Scientist: The target is a probable phenylacetate degradation protein from Bacillales.

Target sequence: MAQEELQLHEGLEATCWELLQQVTDPEIPVISMVEMGMIHKVRVEADVVHVEVLPTFVGCPALEIMKRNITEKLVEAEGINQVQVAFVYDPAWTSDRIALDARDKLKSFGIAPPPLDFKPGDTWEVACPYCDSPYTQMENLFGPAACRSILYCRHCKNPFEALKPIY

Starting nanobody sequence: QVQLVESGGGVVQPGRSLRLSCAASGFTLEESNMGWYRQAPGKQRELVASIMEEEPGTNYADSVKGRFTISRDNSKNTMYLQMNSLKPEDTAVYYCAKNESEKDLIEIYWGQGTQVTVSS

Co-folded model of the target and the binder:
Amino acid sequence: MAQEELQLHEGLEATCWELLQQVTDPEIPVISMVEMGMIHKVRVEADVVHVEVLPTFVGCPALEIMKRNITEKLVEAEGINQVQVAFVYDPAWTSDRIALDARDKLKSFGIAPPPLDFKPGDTWEVACPYCDSPYTQMENLFGPAACRSILYCRHCKNPFEALKPIY
Amino acid sequence: QVQLVESGGGVVQPGRSLRLSCAASGFTLEESNMGWYRQAPGKQRELVASIMEEEPGTNYADSVKGRFTISRDNSKNTMYLQMNSLKPEDTAVYYCAKNESEKDLIEIYWGQGTQVTVSS
């Protein structure tokens, strides 16, 4: 009985993780919050799912949208009637948390993915997401969002965005 | 006491329309985050549409976009789901839901459901 209930909760946690794959980043709709590395912990206790989310920066204006989208998706799971969403800043989100296989989705959206293992003192060199040319130039350090910059590809003549490395 | 009473379900042929109603009591519907869910036999419950005061005010499942419209009539404290161009895959029990938020905890209140059957 207790062992059977524990196995049910483990299966329900797996279901919740699968459902969260369908919850997209409000600002980058081709990528899920899971692929963005924003889902830190998922725990089911009775009919309550507890989710810890790492926002990409302090003061993110999309927190209530994320909470709504997470809640609406997770209650699709039978056995979940309550959702607790906590925004946590320890550990801090870093751009290395973005899933490796999600980086191609970013490129398809016109966003150059951030470099891996970026250290203080490194030079941020950006390849064009469309043609992979290294001949790009920074147009604006601050694009439509604080975490994104606007660049120009000198090879294919297209503007594009890049995600800033956060370390 | 929060109460949600769905109505308007039935049996219809493919391509026809139905309008579901969710009569709310015990709270002000206008100020609440509300939704329609559906569950087909043997399948997991699925969000169909949701409505809230903050923008964006509505959300739709991809499978119903352009066919279904969520709305509310605040003078009647009632939420609606207009379902056009119905398909056999829309066959399910449809549930009205209300999100109750206290701090970080969101509790969901459910209606009893109304059956929609689309068959030729």
């Amino acid at each position: 009985m207790a062992q059977e209930e524990l196995q049910l909760h483990e299966g329900l946690e797996a279901t919740c993780w699968e459902l969260l794959q369908q919850v997209t980043d409000p600002e980058i709709p081709v990528i899920s919050m899971v692929e963005m590395g924003m889902i830190h912990k998922v725990r089911v206790e009775a009919d309550v799912v507890h989710v810890e989310v790492l926002p990409t920066f302090v003061g993110c204006p999309a927190l209530e949208i994320m909470k709504r989208n997470i809640t609406e998706k997770l209650v699709e799971a039978e056995g979940i009637n309550q959702v607790q969403v906590a925004f946590v800043y320890d550990p801090a989100w870093t751009s290395d948390r973005i899933a490796l296989d999600a980086r191609d989705k970013l490129k398809s959206f016109g966003i150059a993915p951030p470099p891996l293992d970026f250290k203080p003192g490194d030079t941020w060199e950006v390849a064009c997401p469309y043609c992979d040319s290294p001949y790009t130039q920074m147009e604006n350090l601050f694009g439509p969002a604080a975490c994104r910059s606007i660049l120009y590809c000198r090879h294919c003549k297209n503007p594009f965005e890049a995600l800033k490395p956060i370390y | 006491q929060v109460q949600l009473v769905e109505s308007g379900g039935g049996v219809v042929q493919p391509g026809r329309s139905l309008r579901l109603s969710c009569a709310a009591s015990g709270f002000t519907l206008e100020e609440s985050n509300m939704g329609w869910y559906r569950q087909a036999p043997g399948k997991q419950r699925e969000l169909v549409a949701s409505i809230m005061e903050e923008e964006p005010g509505t959300n739709y499942a991809d499978s119903v976009k352009g066919r279904f419209t969520i709305s509310r009539d605040n003078s009647k404290n009632t939420m609606y789901l207009q379902m056009n161009s119905l398909k056999p895959e829309d066959t399910a029990v449809y549930y009205c839901a209300k999100n109750e938020s206290e701090k970080d905890l969101i509790e969901i209140y459910w209606g009893q459901g109304t059956q929609v059957t689309v068959s030729s």

Colleague: All structures and outcomes here are computed, not measured, with each effect inferred by comparing the scores of predicted interfaces.

Scientist: Numbering each chain sequentially, what does the binder change N33W do? Asn33, in CDR1, has no consistent contact with the target.

Colleague: Predicted affinity falls sharply, and the mutant has no reliable placement. No lost Asn33 contact explains this, though tryptophan may be too bulky here.

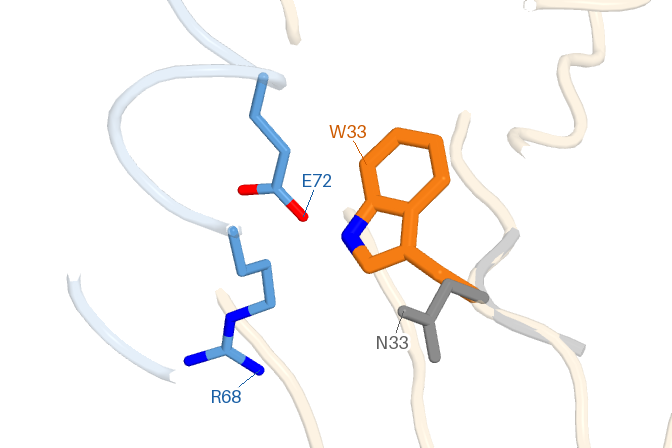
N33W overlaid on the earlier pose near target Arg68 and Glu72, with the old side chain gray, the new one orange and target residues blue. Dashes in these pictures mark polar contacts in a single prediction; the discussion ignores those that don't recur across predictions.

Scientist: What about I106S/I108D in CDR3? Ile106 rests against target Lys67 and Thr71, and Ile108 against Val75 and Asn81. Their backbones hydrogen-bond to those of target Val83 and Asn81, respectively.

Colleague: This is a far poorer predicted binder, with an uncertain pose. Polar side chains probably undo the hydrophobic packing beside the target's strand, but I can't separate the two changes.

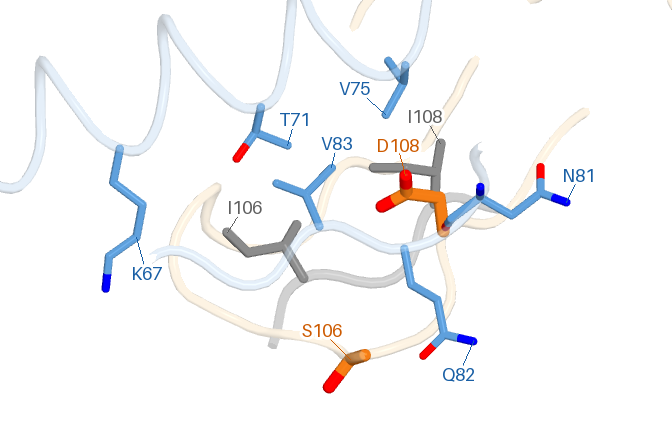
I106S/I108D overlaid on the earlier pose, with target Lys67, Thr71, Val75 and Asn81.

Scientist: And I106L/E107Y? That alters Ile106 again, along with Glu107, which lies against target Gln82.

Colleague: It is far inferior by the score and cannot be placed confidently. Leucine's different branching or tyrosine's bulk could be responsible.

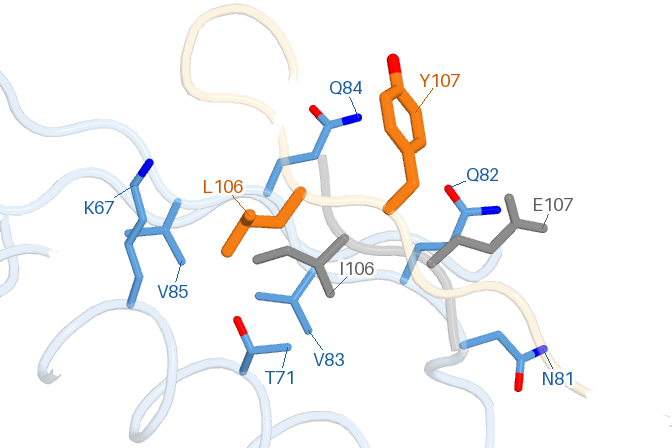
I106L/E107Y with target Lys67, Thr71, Gln82 and Val83.

Scientist: Suppose we make only I106V, shortening the side chain that meets target Lys67 and Thr71.

Colleague: Predicted affinity rises, making this the best design so far. Val106 keeps the Thr71 packing and the backbone bond to target Val83. It no longer touches Lys67, which now hydrogen-bonds to the backbone of binder Lys103. Valine may preserve a strand-friendly branched shape while leaving Lys67 more room.

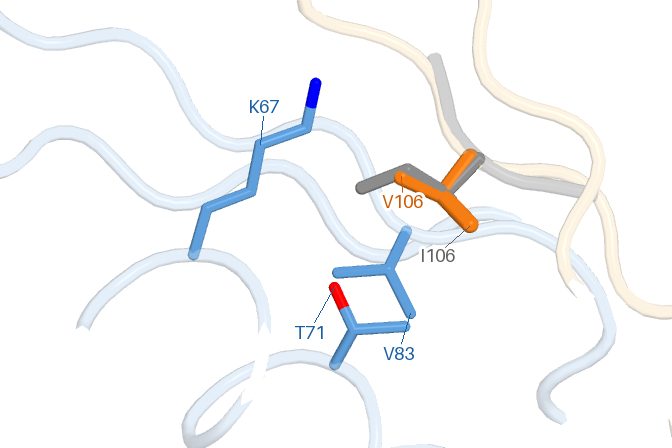
I106V with target Lys67, Thr71 and Val83.

Scientist: Carrying Val106 forward, what does D104S/L105H do? Asp104 touches target Val85 and pairs with its backbone, while Leu105 leans on target Gln84.

Colleague: The mutant is predicted to bind much worse. No dependable pose emerges, so I can only suggest that one or both changes unsettle the pairing with the target's strand.

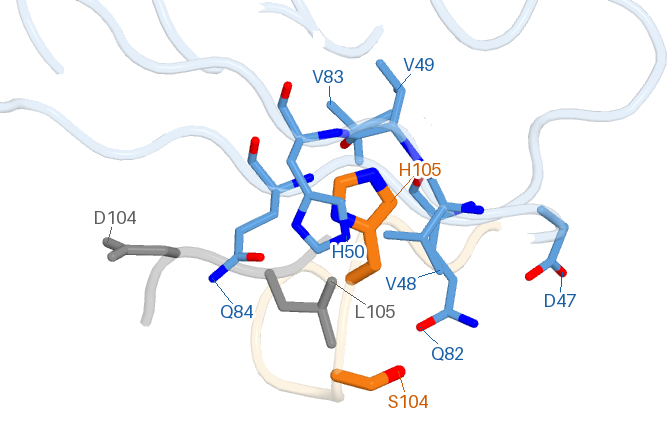
D104S/L105H overlaid on the earlier pose, with target Val48, Gln82, Val83 and Gln84.

Scientist: How about G57V/S101A? Gly57 in CDR2 grazes target Arg68, and Ser101 in CDR3 hydrogen-bonds to target Lys67.

Colleague: Predicted affinity is about the same, and neither change is kept. Neither new residue has a steady target contact, and binder Asp104 loses its hold on target Val85. Those interactions may contribute little, unless the changes offset each other.

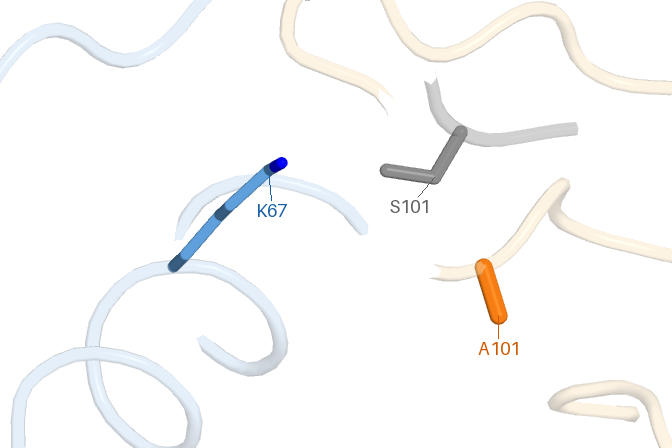
S101A with target Lys67.

Scientist: What does N33W do now that Val106 is present? Asn33 still has no regular partner on the target.

Colleague: It is far inferior by the score to the best design so far. The pose is again unresolved, consistent with tryptophan fitting poorly in either background.

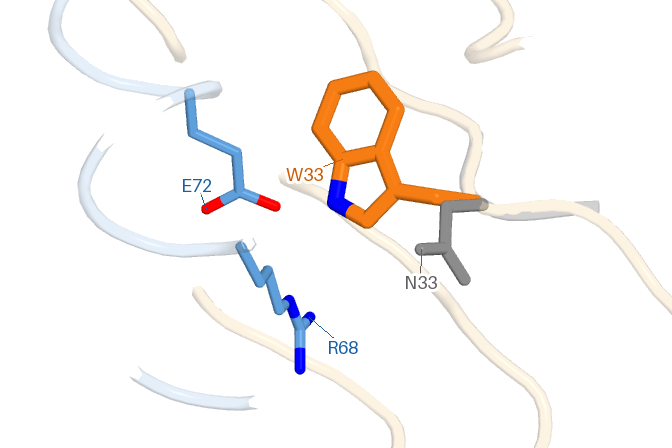
N33W overlaid on the Val106 design's pose, with target Arg68 and Glu72.

Scientist: And L105Y alone, replacing the leucine against target Gln84?

Colleague: Predicted affinity falls a long way. Tyr105 still meets Gln84, and the backbone of binder Glu102 gains a hydrogen bond to target Lys67. However, binder Asp104 stops packing against target Val85, and binder Ile108 loses its backbone bond to target Asn81. The larger ring seems to disturb the strand on both sides.

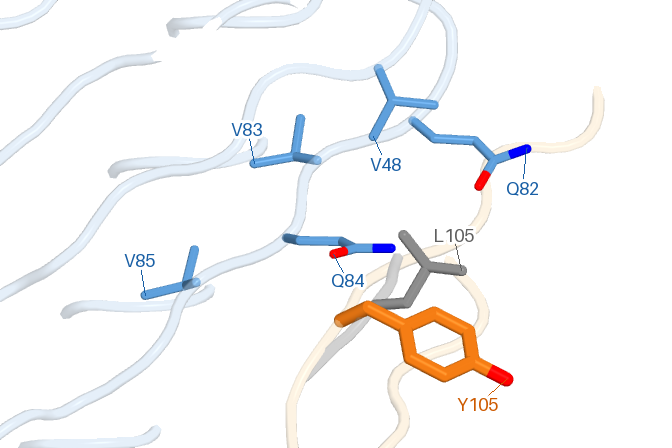
L105Y with target Val48, Gln82, Gln84 and Val85.

Scientist: In CDR2, Asn59 hydrogen-bonds to target Glu72. What happens with N59H?

Colleague: That gives a much poorer predicted binder. His59 also bonds to Glu72, so the contacts don't explain the drop.

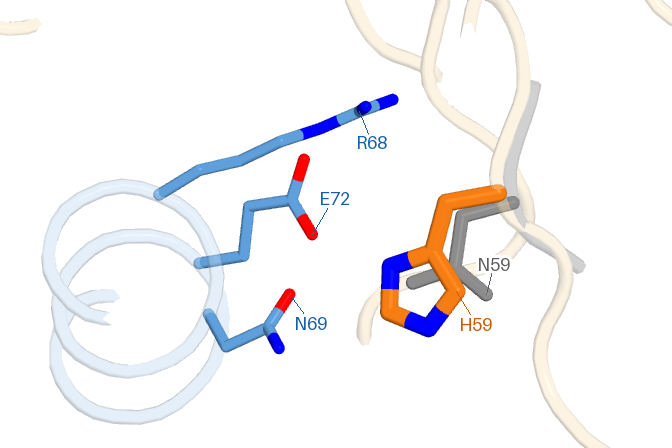
N59H with target Arg68, Asn69 and Glu72.

Scientist: What of E55V/V106N? Glu55 only brushes target Ile65, while Val106 touches target Thr71 and pairs with the Val83 backbone.

Colleague: It is predicted to bind far worse, and its placement is unreliable. A polar residue at 106 plausibly spoils the packing, although E55V could contribute.

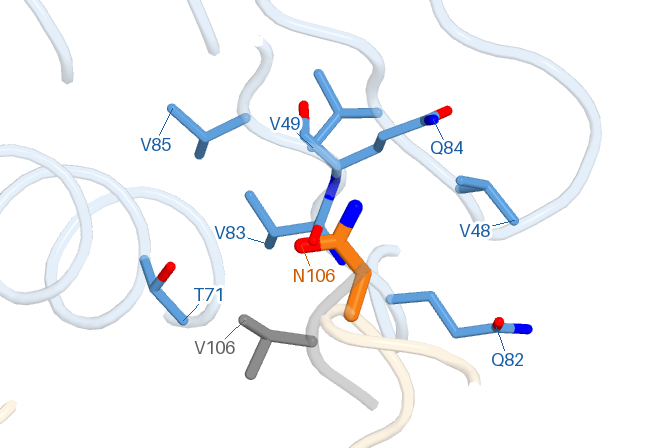
V106N overlaid on the earlier pose, with target Thr71 and Gln82 through Val85.

Scientist: And S50T/L105Y? Ser50 in CDR2 hydrogen-bonds to target Arg68 and Glu72, and Leu105 contacts target Gln84.

Colleague: By the score it is greatly inferior, with no trustworthy pose. L105Y is damaging alone, so this says little about threonine except that it offers no rescue.

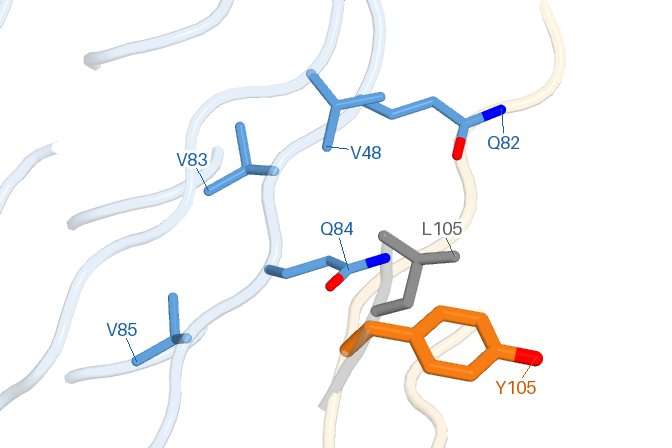
L105Y in the double mutant, with target Val48, Gln82, Gln84 and Val85.

Scientist: Binder Lys103 bonds to target Lys67 through its backbone. How does K103V fare?

Colleague: Predicted affinity falls steeply, and the mutant finds no clear position. A backbone bond doesn't itself require lysine, so perhaps valine's branching disfavors the shape this loop needs.

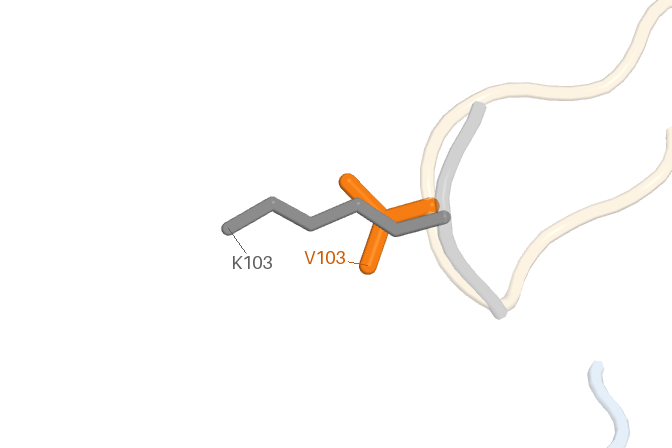
K103V, with no target residue close enough to draw.

Scientist: What about S101E, at the serine that hydrogen-bonds to target Lys67?

Colleague: This mutant is superior by the score and becomes the best design so far. Glu101 forms a salt bridge with Lys67. The backbone of binder Gly57 also gains a bond to target Arg68, while binder Asp104 loses its packing against target Val85. Charge pairing is the likely benefit, and the serine's neutral bond may be worth little, as the alanine-containing mutant suggests.

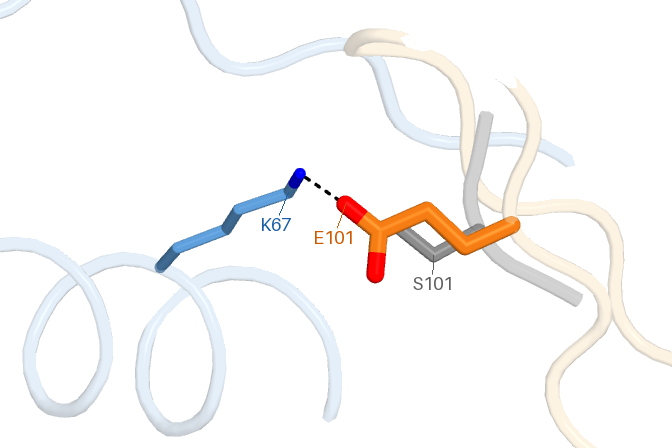
S101E with target Lys67.

Scientist: With Glu101 and Val106 in place, what does S32A do? Ser32 in CDR1 makes no lasting target contact.

Colleague: Predicted affinity is essentially unchanged, so serine stays. Ala32 doesn't engage the target either, which probably explains the indifference.

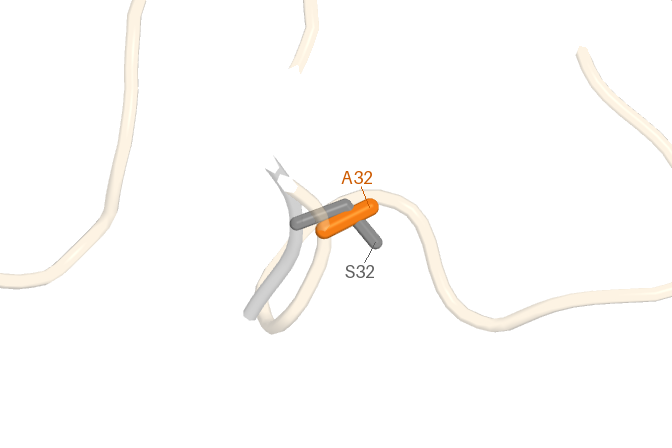
S32A, with no target residue close enough to draw.

Scientist: And N99F/E107T in CDR3? Asn99 just reaches target Thr71, and Glu107 rests on target Gln82.

Colleague: It is a better predicted binder, and both changes are kept. Phe99 lies against target Thr71 and Glu72, and Thr107 keeps the Gln82 contact, now shared by binder Leu105. The backbone bonds from binder Gly57 and Lys103 to the target disappear. The ring may cover the helix more fully, and threonine suits a strand, but neither change can take the credit alone.

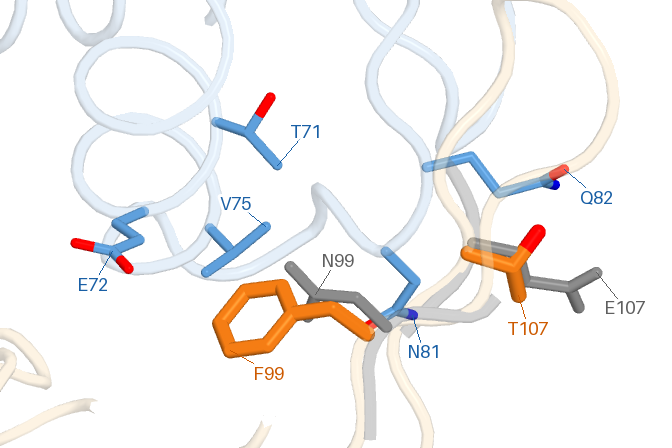
N99F/E107T with target Thr71, Glu72, Val75, Asn81 and Gln82.

Scientist: Pro56 in CDR2 now makes only glancing contact with target Arg68. What does P56Q do?

Colleague: The mutant is predicted to bind about as well, and proline stays. Gln56 finds no steady partner, suggesting this side chain matters little to the interface.

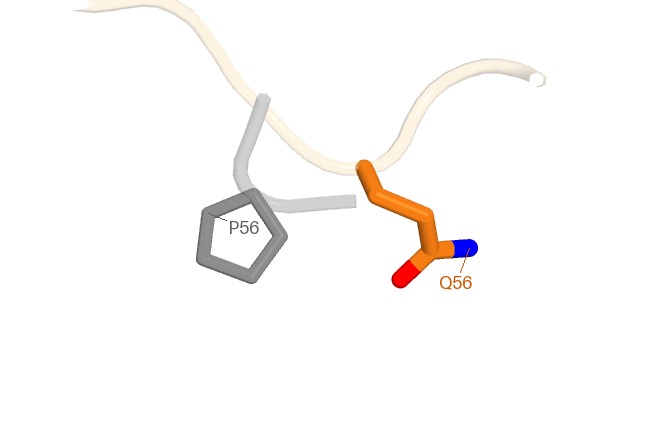
P56Q, with no target residue close enough to draw.

Scientist: Which design is best overall?

Colleague: The one carrying N99F/S101E/I106V/E107T, which is predicted to bind far better than the start and has a confidently modelled interface.

Final sequence: QVQLVESGGGVVQPGRSLRLSCAASGFTLEESNMGWYRQAPGKQRELVASIMEEEPGTNYADSVKGRFTISRDNSKNTMYLQMNSLKPEDTAVYYCAKFEEEKDLVTIYWGQGTQVTVSS

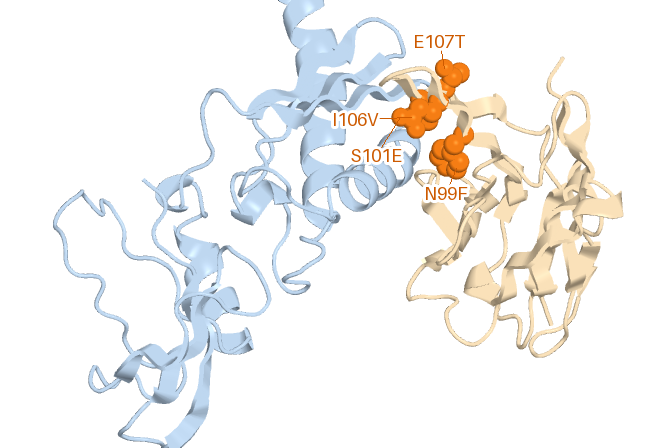
The final complex, with the target pale blue, the binder pale orange and the side chains of N99F/S101E/I106V/E107T as orange spheres.

Scientist: So what does this target want from a binder?

Colleague: The predictions favor a CDR3 that pairs with the target's strand, through backbone bonds from binder positions 106 and 108 to Val83 and Asn81. Branched hydrophobic side chains there, valine and isoleucine, reach Thr71 and Val75 on the target's helix. The predictions also favor an acidic residue at 101 facing target Lys67, leucine at 105 and, taken together, phenylalanine at 99 with threonine at 107.

The best design retains small polar Ser50 and Asn59, which hydrogen-bond to target Glu72. Its framework residues Tyr37, Gln44, Arg45, Leu47 and Trp110 gather around target Glu72, Val75 and Glu76, though no mutant tests them.

The predictions argue against tryptophan at binder position 33, histidine at 59, valine at 103 and tyrosine at 105. On the weaker evidence of paired changes, they also disfavor polar residues at 106 and 108, as well as I106L/E107Y and D104S/L105H.